Interface Chemistry of a Minibinder Directed at a MerR Domain Protein

A proline in a short loop between two helices was the most distinctive residue of the site, a surface otherwise rich in leucine, alanine and charged side chains. The target was a transcription regulator MerR DNA binding domain-containing protein from Micromonosporaceae.

Target sequence: MTRRRVGEKIGRVSVAVDGDEWVAVRPEDFARLEACRRQVGASAARATRLEHEVRQARARLARIEAILAQAGPADCVCERLTAALRVSGAAPAVRSRRRS

Starting 88-residue minibinder: SKVEEIVKEIASEFGGKPYMVKIKLPKGFSKENAEKIGKTLSKLLDAMQKEFNEKNPDDDSIALFAVLFTEEDGQYYFILPLFVKKNQ

Folding the sequences together gives this model.
């Protein structure tokens, strides 16, 4: 089998389907995974936090799904997504910003 | 679908089971609009990953991706995998 190792050399994954080359790639994900591998054993406190983080991530993905399922081409979908998720470090919402 | 198979292959290398949300954009979206949404999703998922990394240094249990693609029906789809590595 000629399966390619994901992200090992350059830390990213590229996917092309039906001639489209649109992919979202986070270059450091897999390099970080290798660096952290030995930490997979967990204390009870870390296991509880992981369950919380997974629930939070799944809830955010469900919000994304709901927004996109109801969106029309004229909607301000990107601004709605950003506002709904409120992730620190994300691009700020500029919907009603005024500079005076 | 073919993209789902690729995601499963990546999950096997990550060592966990994939959870994914597959989203079919309604008809009428242009390529430009779909790509703009994809870029926004990528930034949001990267920010979510950074939040996790800051709270859990040296922990590789979670990885998030966004993949935009089309299928034969001419519509745009996203797959948003959430990879969760199982503890040993």
């Amino acid at each position: 089998m000629t399966r390619r190792r994901v992200g090992e050399k350059i830390g990213r994954v590229s996917v092309a389907v039906d001639g489209d080359e649109w992919v979202a790639v986070r270059p450091e994900d897999f390099a970080r995974l290798e660096a952290c591998r030995r930490q997979v054993g967990a204390s009870a406190a870390r296991a509880t936090r992981l369950e919380h983080e997974v629930r939070q991530a799944r809830a955010r993905l469900a919000r994304i799904e709901a927004i996109l399922a109801q969106a029309g081409p004229a909607d301000c979908v990107c601004e709605r997504l950003t506002a709904a998720l409120r992730v620190s470090g994300a691009a700020p919402a500029v919907r009603s910003r005024r500079r005076s | 679908s073919k993209v789902e198979e690729i995601v499963k292959e990546i999950a096997s290398e990550f060592g966990g089971k994939p959870y994914m949300v597959k989203i079919k954009l309604p008809k009428g979206f242009s390529k430009e609009n779909a790509e703009k949404i994809g870029k926004t999703l990528s930034k949001l998922l990267d920010a979510m990953q950074k939040e996790f990394n800051e709270k859990n240094p040296d922990d590789d249990s979670i990885a998030l991706f966004a993949v935009l693609f089309t299928e034969e029906d001419g519509q745009y789809y996203f797959i948003l995998p959430l990879f969760v590595k199982k503890n040993q």

All structures and binding changes were computed predictions, not laboratory measurements. Initially, the binder laid its second helix and its strands against the target's helices. A script chose each set of mutations and applied it to the best design so far. Residues belong to the binder unless assigned to the target.

(1) D59->Y replaced a loop aspartate that grazed target R46. Carrying it, the design was predicted to bind more weakly than the starting one, which was retained. The tyrosine could not be placed reliably, so contacts offered no explanation, although losing a negative charge near an arginine may have mattered.

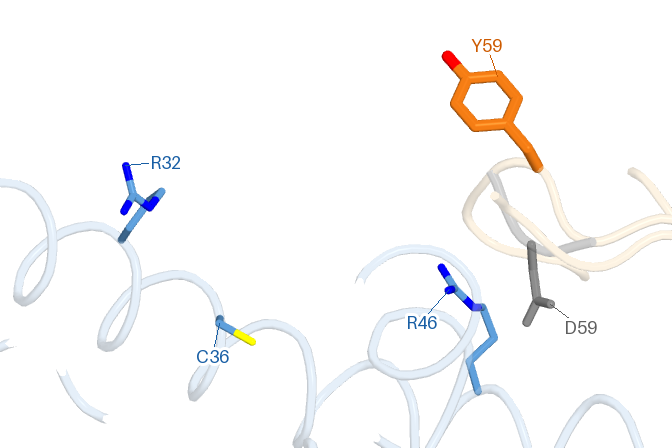
D59->Y near target R32, C36 and R46, with the old side chain gray, the new one orange and target residues blue. Throughout, dashed lines are the polar contacts of just the one model drawn; only those that persist from model to model count as bonds in the text.

(2) Q88->L altered the last residue of the chain, which had no stable target contact. With it, predicted binding came out stronger, and this became the best design so far. L88 settled on target L50 in a shifted pose, as did F52, while F65 and F83 reached target L33. Burying more nonpolar surface probably helped.

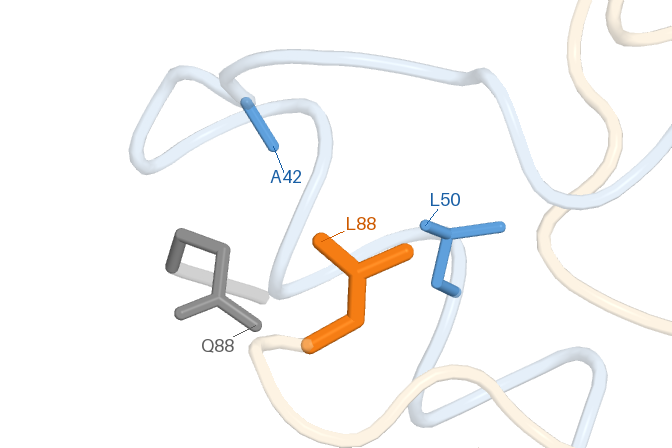
Q88->L near target A42 and L50, with the old binder overlaid on the new pose.

(3) L44->T + F69->K changed a helix leucine lying against target L81, T82 and L85, and a strand phenylalanine that brushed target E21. The result was a sharp deterioration in predicted binding, and both were discarded. No dependable pose emerged. The smaller, polar threonine may have covered the target's leucines poorly, but its effect was not isolated.

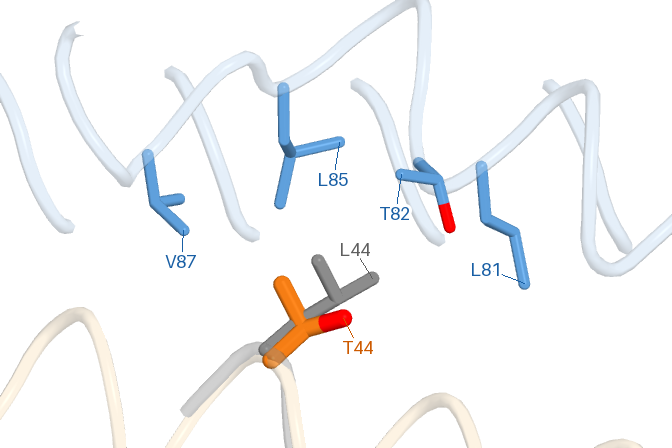
L44->T overlaid on the earlier pose, beside target L81, T82, L85 and V87.

(4) P26->K + N33->Q replaced a loop proline in slight contact with target L68, A69 and A71, and a helix asparagine just reaching target P73. Upon these mutations, the complex was predicted to form more readily, and both were kept. In a shifted pose, K26 lay against target Q70 and hydrogen-bonded to its backbone, while Q33 bonded to the backbone of target P73. Longer hydrogen-bond donors plausibly suited the carbonyls exposed where a helix gives way to a loop.

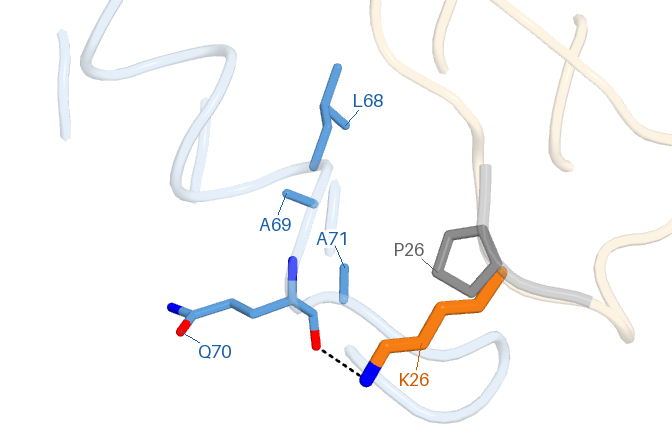
P26->K beside target L68, A69, Q70 and A71.

(5) T40->H + K55->R + N56->M altered the second helix and the following loop. T40 had rested on target C78, K55 had grazed target E53, and N56 had hydrogen-bonded to target R49. Carrying all three, the design was predicted to bind more strongly and became the best design so far. As the pose shifted, H40 lay against target C78 and L81 and hydrogen-bonded to target T82 and the C78 backbone. R55 formed a salt bridge with target E53 and a backbone hydrogen bond with target R49, while M56 covered target R49, L50 and E53. Added polar pairing and burial probably helped, though no single mutation could be credited.

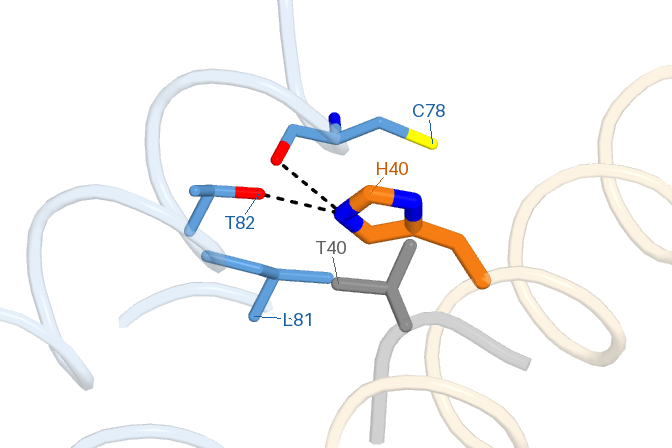
T40->H beside target C78, L81 and T82.

(6) M20->E + V21->R changed the first strand, where M20 had no lasting target contact and V21 touched target L61 and E65. With this pair, computed binding came out about equal, and design 5 was retained. E20 remained unengaged, while R21 formed a salt bridge with target E65. Lost packing around target L61, including that of Y19 and L80, may have offset the new charge pair.

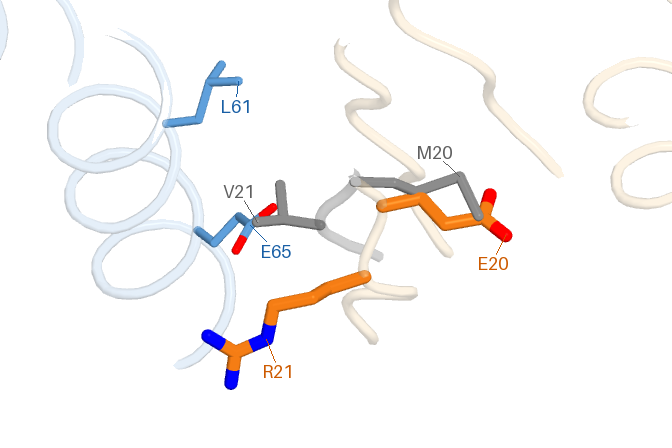
M20->E + V21->R with target L61 and E65.

(7) V21->K + L44->W replaced the valine on target L61 and E65 and the leucine on target L81 and L85. The upshot was poorer predicted binding, and neither was kept. K21 touched only target E65, and W44 met target T82 and L85. Both positions thus lost a leucine partner, and the bulky indole may have forced the accompanying change of pose.

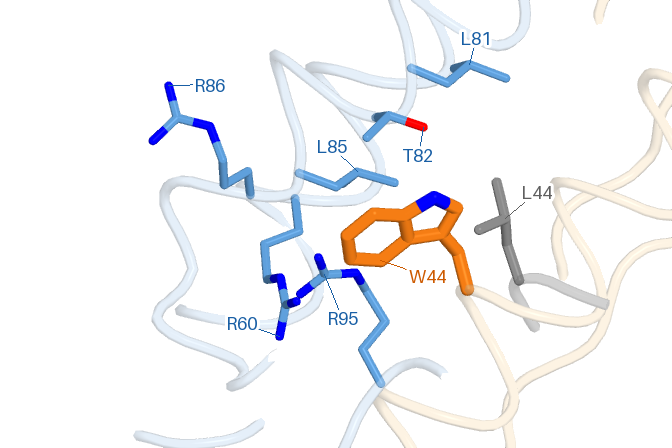
L44->W among target residues including L81, T82 and L85.

(8) K26->L + F78->G + K85->I removed the lysine bonded to target Q70, a strand phenylalanine skimming target L68, and a loop lysine without a steady partner. Upon these mutations, the complex was expected to form far less readily, and they were rejected. No reliable pose was obtained. Leucine lacks lysine's side-chain donor, and glycine might have destabilized the sheet, but the cause remained unresolved.

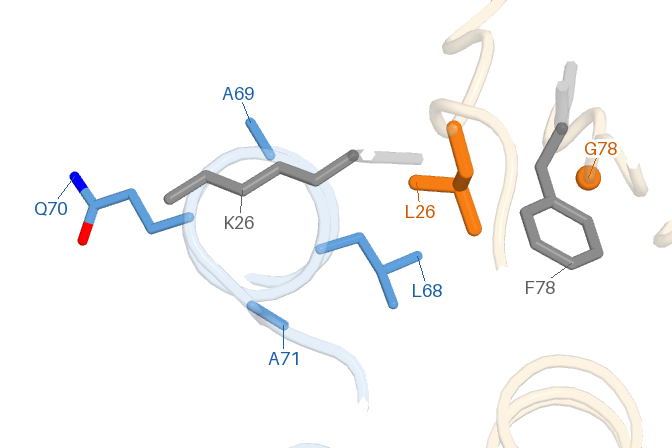
K26->L + F78->G overlaid on the earlier pose, near target L68, A69, Q70 and A71.

(9) P81->L replaced a third-strand proline with no persistent target contact. Carrying it, the design was predicted to bind no differently from design 5, which stayed in place. The new leucine likewise found no partner. The pose shifted, with gains and losses elsewhere that apparently balanced.

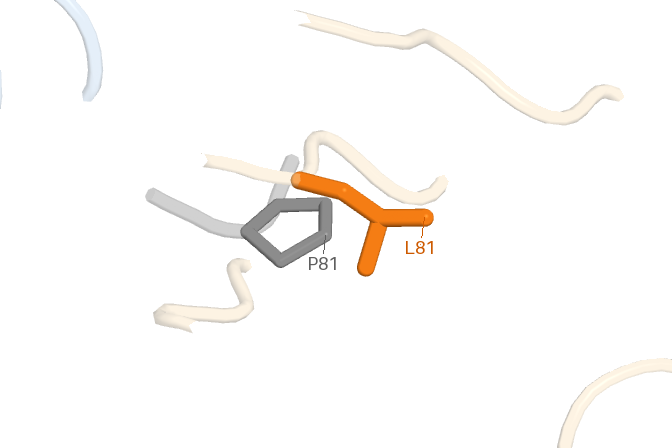
P81->L, with no target residue close enough to draw.

(10) L25->V + L88->S shortened two loop leucines, the first resting on target L68 and the second by then only grazing target A47. With both, modelled binding came out weaker, and they were dropped. Neither new residue held a target contact, and in the altered pose L41 also left target L68. Reduced nonpolar coverage was a likely cause.

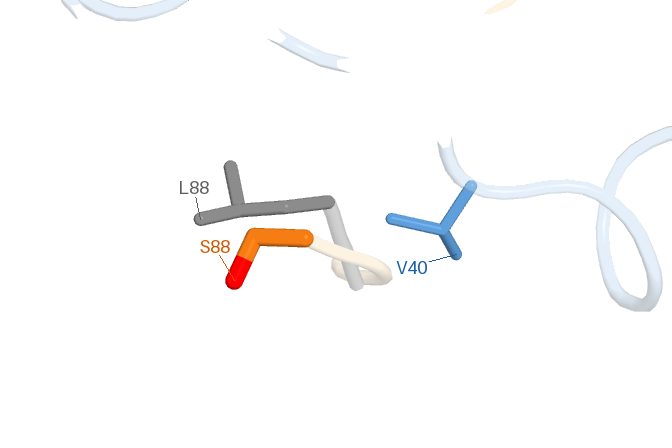
L88->S near target V40, with the old binder overlaid on the new pose.

(11) F29->Y + V84->M changed a loop phenylalanine covering target A71, G72, P73 and V77, and a strand valine on target L50 and V54. In sum, predicted binding deteriorated, and the pair was set aside. Y29 hydrogen-bonded to the backbone of target A71 and G72 but lost target V77, while M84 kept only target V54. The new bonds seemingly did not repay the lost packing.

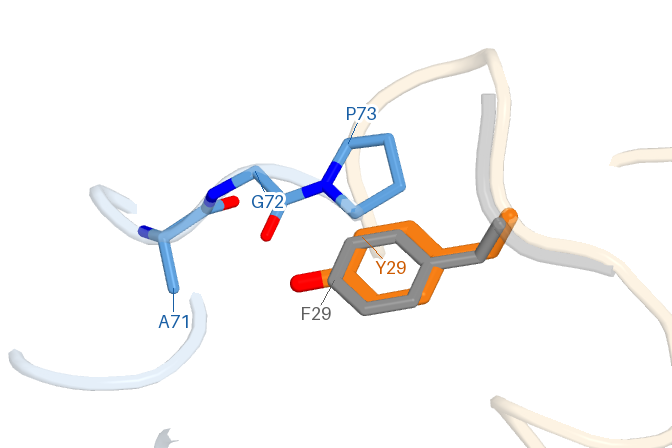
F29->Y beside target A71, G72 and P73, with the old binder overlaid on the new pose.

(12) F29->K + L82->W replaced the same phenylalanine on the target's loop and a strand leucine loosely touching target V54, A57, R58 and L61. Upon this change, the complex was predicted to form much less readily, and design 5 was retained. W82 pressed against those same residues, whereas K29 made only a hydrogen bond to the backbone of target G72. Y19 lost target R58 and L61, and K26 lost its bond to target Q70. Either the missing ring or crowding by tryptophan could have been responsible.

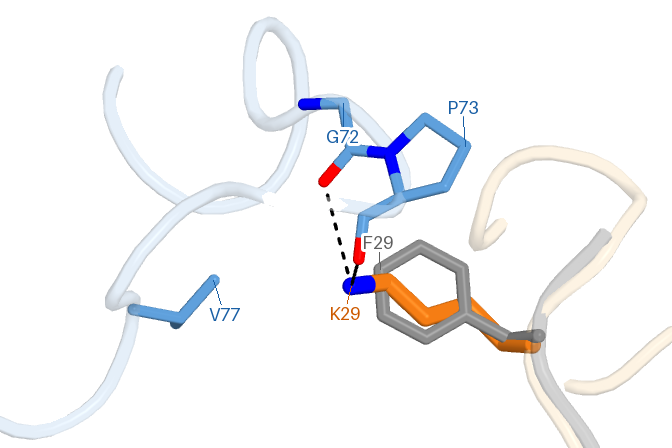
F29->K beside target G72, P73 and V77, with the old binder overlaid on the new pose.

(13) V67->A trimmed a second-strand valine that no longer contacted the target consistently. With it, predicted binding came out about equal, and it was not adopted. A67 brushed target V23 and A24, and D58 gained a salt bridge with target R46. Position 67 appeared peripheral.

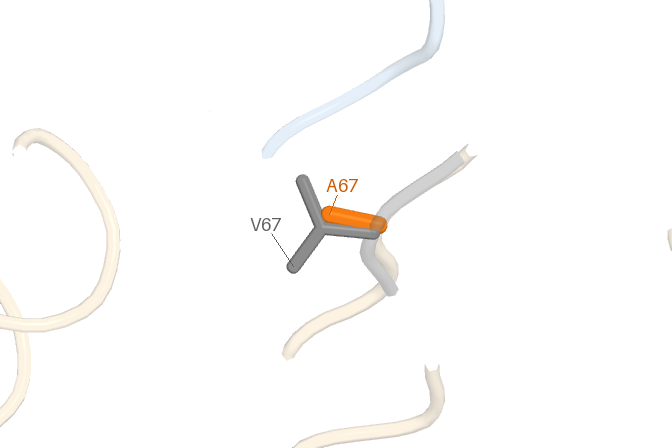
V67->A, with the old binder overlaid on the new pose and no target residue close enough to draw.

(14) K26->E + L82->D put acids in place of the lysine bonded to target Q70 and the leucine skimming target V54, A57, R58 and L61. The outcome was a decline in computed binding, and both were discarded. E26 only grazed the target's loop and D82 target R58 and L61, while Y19 and V21 came away from target L61. Carboxylates cannot donate hydrogen bonds to carbonyls and are costly to bury, so either mutation may have hurt.

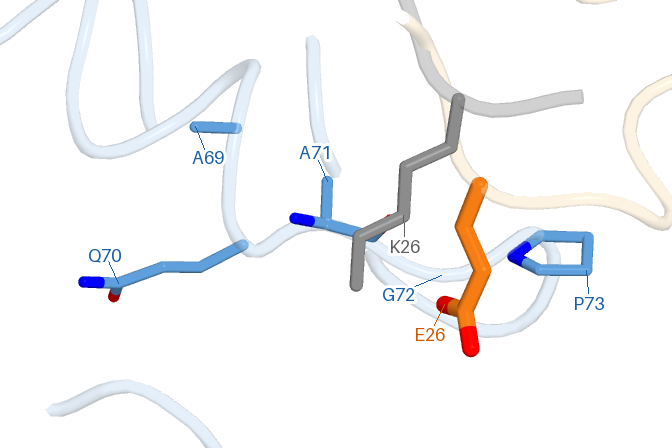
K26->E beside target A69 through P73.

(15) Y19->F + K27->E + F52->V changed a strand tyrosine on target R58 and L61, a loop lysine grazing target P73, and a helix phenylalanine on target L50, E53 and V54. Carrying these, the design was expected to bind much like design 5 and did not replace it. F19 and E27 preserved the earlier contacts, while V52 scarcely reached target E53. I62 moved onto target E53 and V54, perhaps compensating.

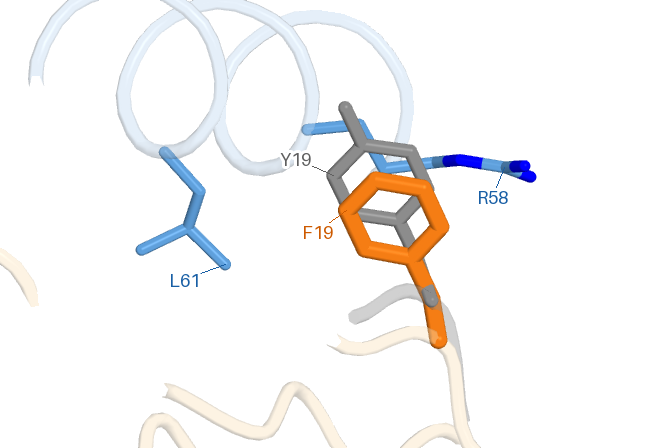
Y19->F beside target R58 and L61, with the old binder overlaid on the new pose.

(16) G28->R + L41->R replaced a loop glycine lightly touching target P73 and a helix leucine seated among target I64, L68 and L81. Upon these mutations, the modelled complex formed far less readily, and they were rejected. The pose was too uncertain to read, but placing a charge in that hydrophobic cluster was a plausible cause.

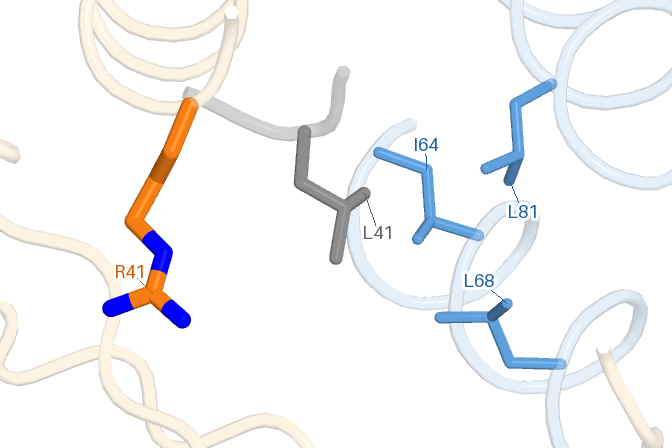
L41->R overlaid on the earlier pose, among target I64, L68 and L81.

Design 5 was the best overall, with far stronger predicted binding than the starting design and a confidently modelled interface. It carried P26->K + N33->Q + T40->H + K55->R + N56->M + Q88->L.

Final sequence: SKVEEIVKEIASEFGGKPYMVKIKLKKGFSKEQAEKIGKHLSKLLDAMQKEFNERMPDDDSIALFAVLFTEEDGQYYFILPLFVKKNL

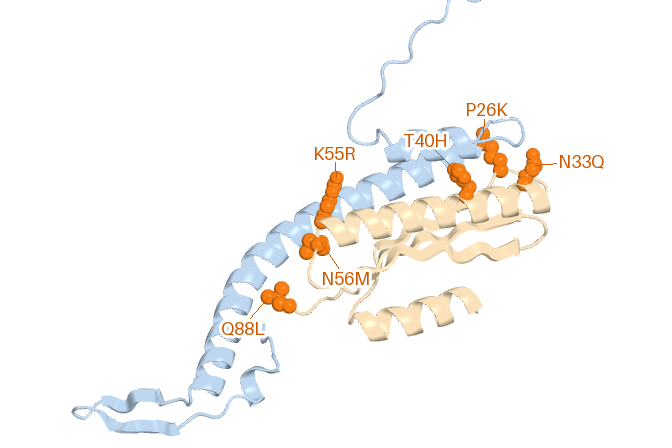
The final complex, with the target pale blue, the binder pale orange and side chains differing from the start as orange spheres.

The predictions favored a nonpolar core of moderate-sized side chains: L41 and L44 against target I64, L68, L81 and L85, supported by V21, I23, L25 and L80. They favored phenylalanine at 29 over the target's proline loop, and hydrogen-bond donors at 26, 33 and 40 within reach of its backbone. Near target L50 and E53, the preferred combination paired R55 with nonpolar M56 and V84, and leucine was favored at the chain's end. Positions 67 and 81 tolerated the substitutions tried, as did 19, 20, 27 and 52 in combination. Although most mutations were tested in groups, the predictions argued against charge at 41, acids at 26 and 82, tryptophan at 44 and 82, threonine at 44, glycine at 78, a shorter residue at 25, and trading the packing of F29 for hydrogen bonds.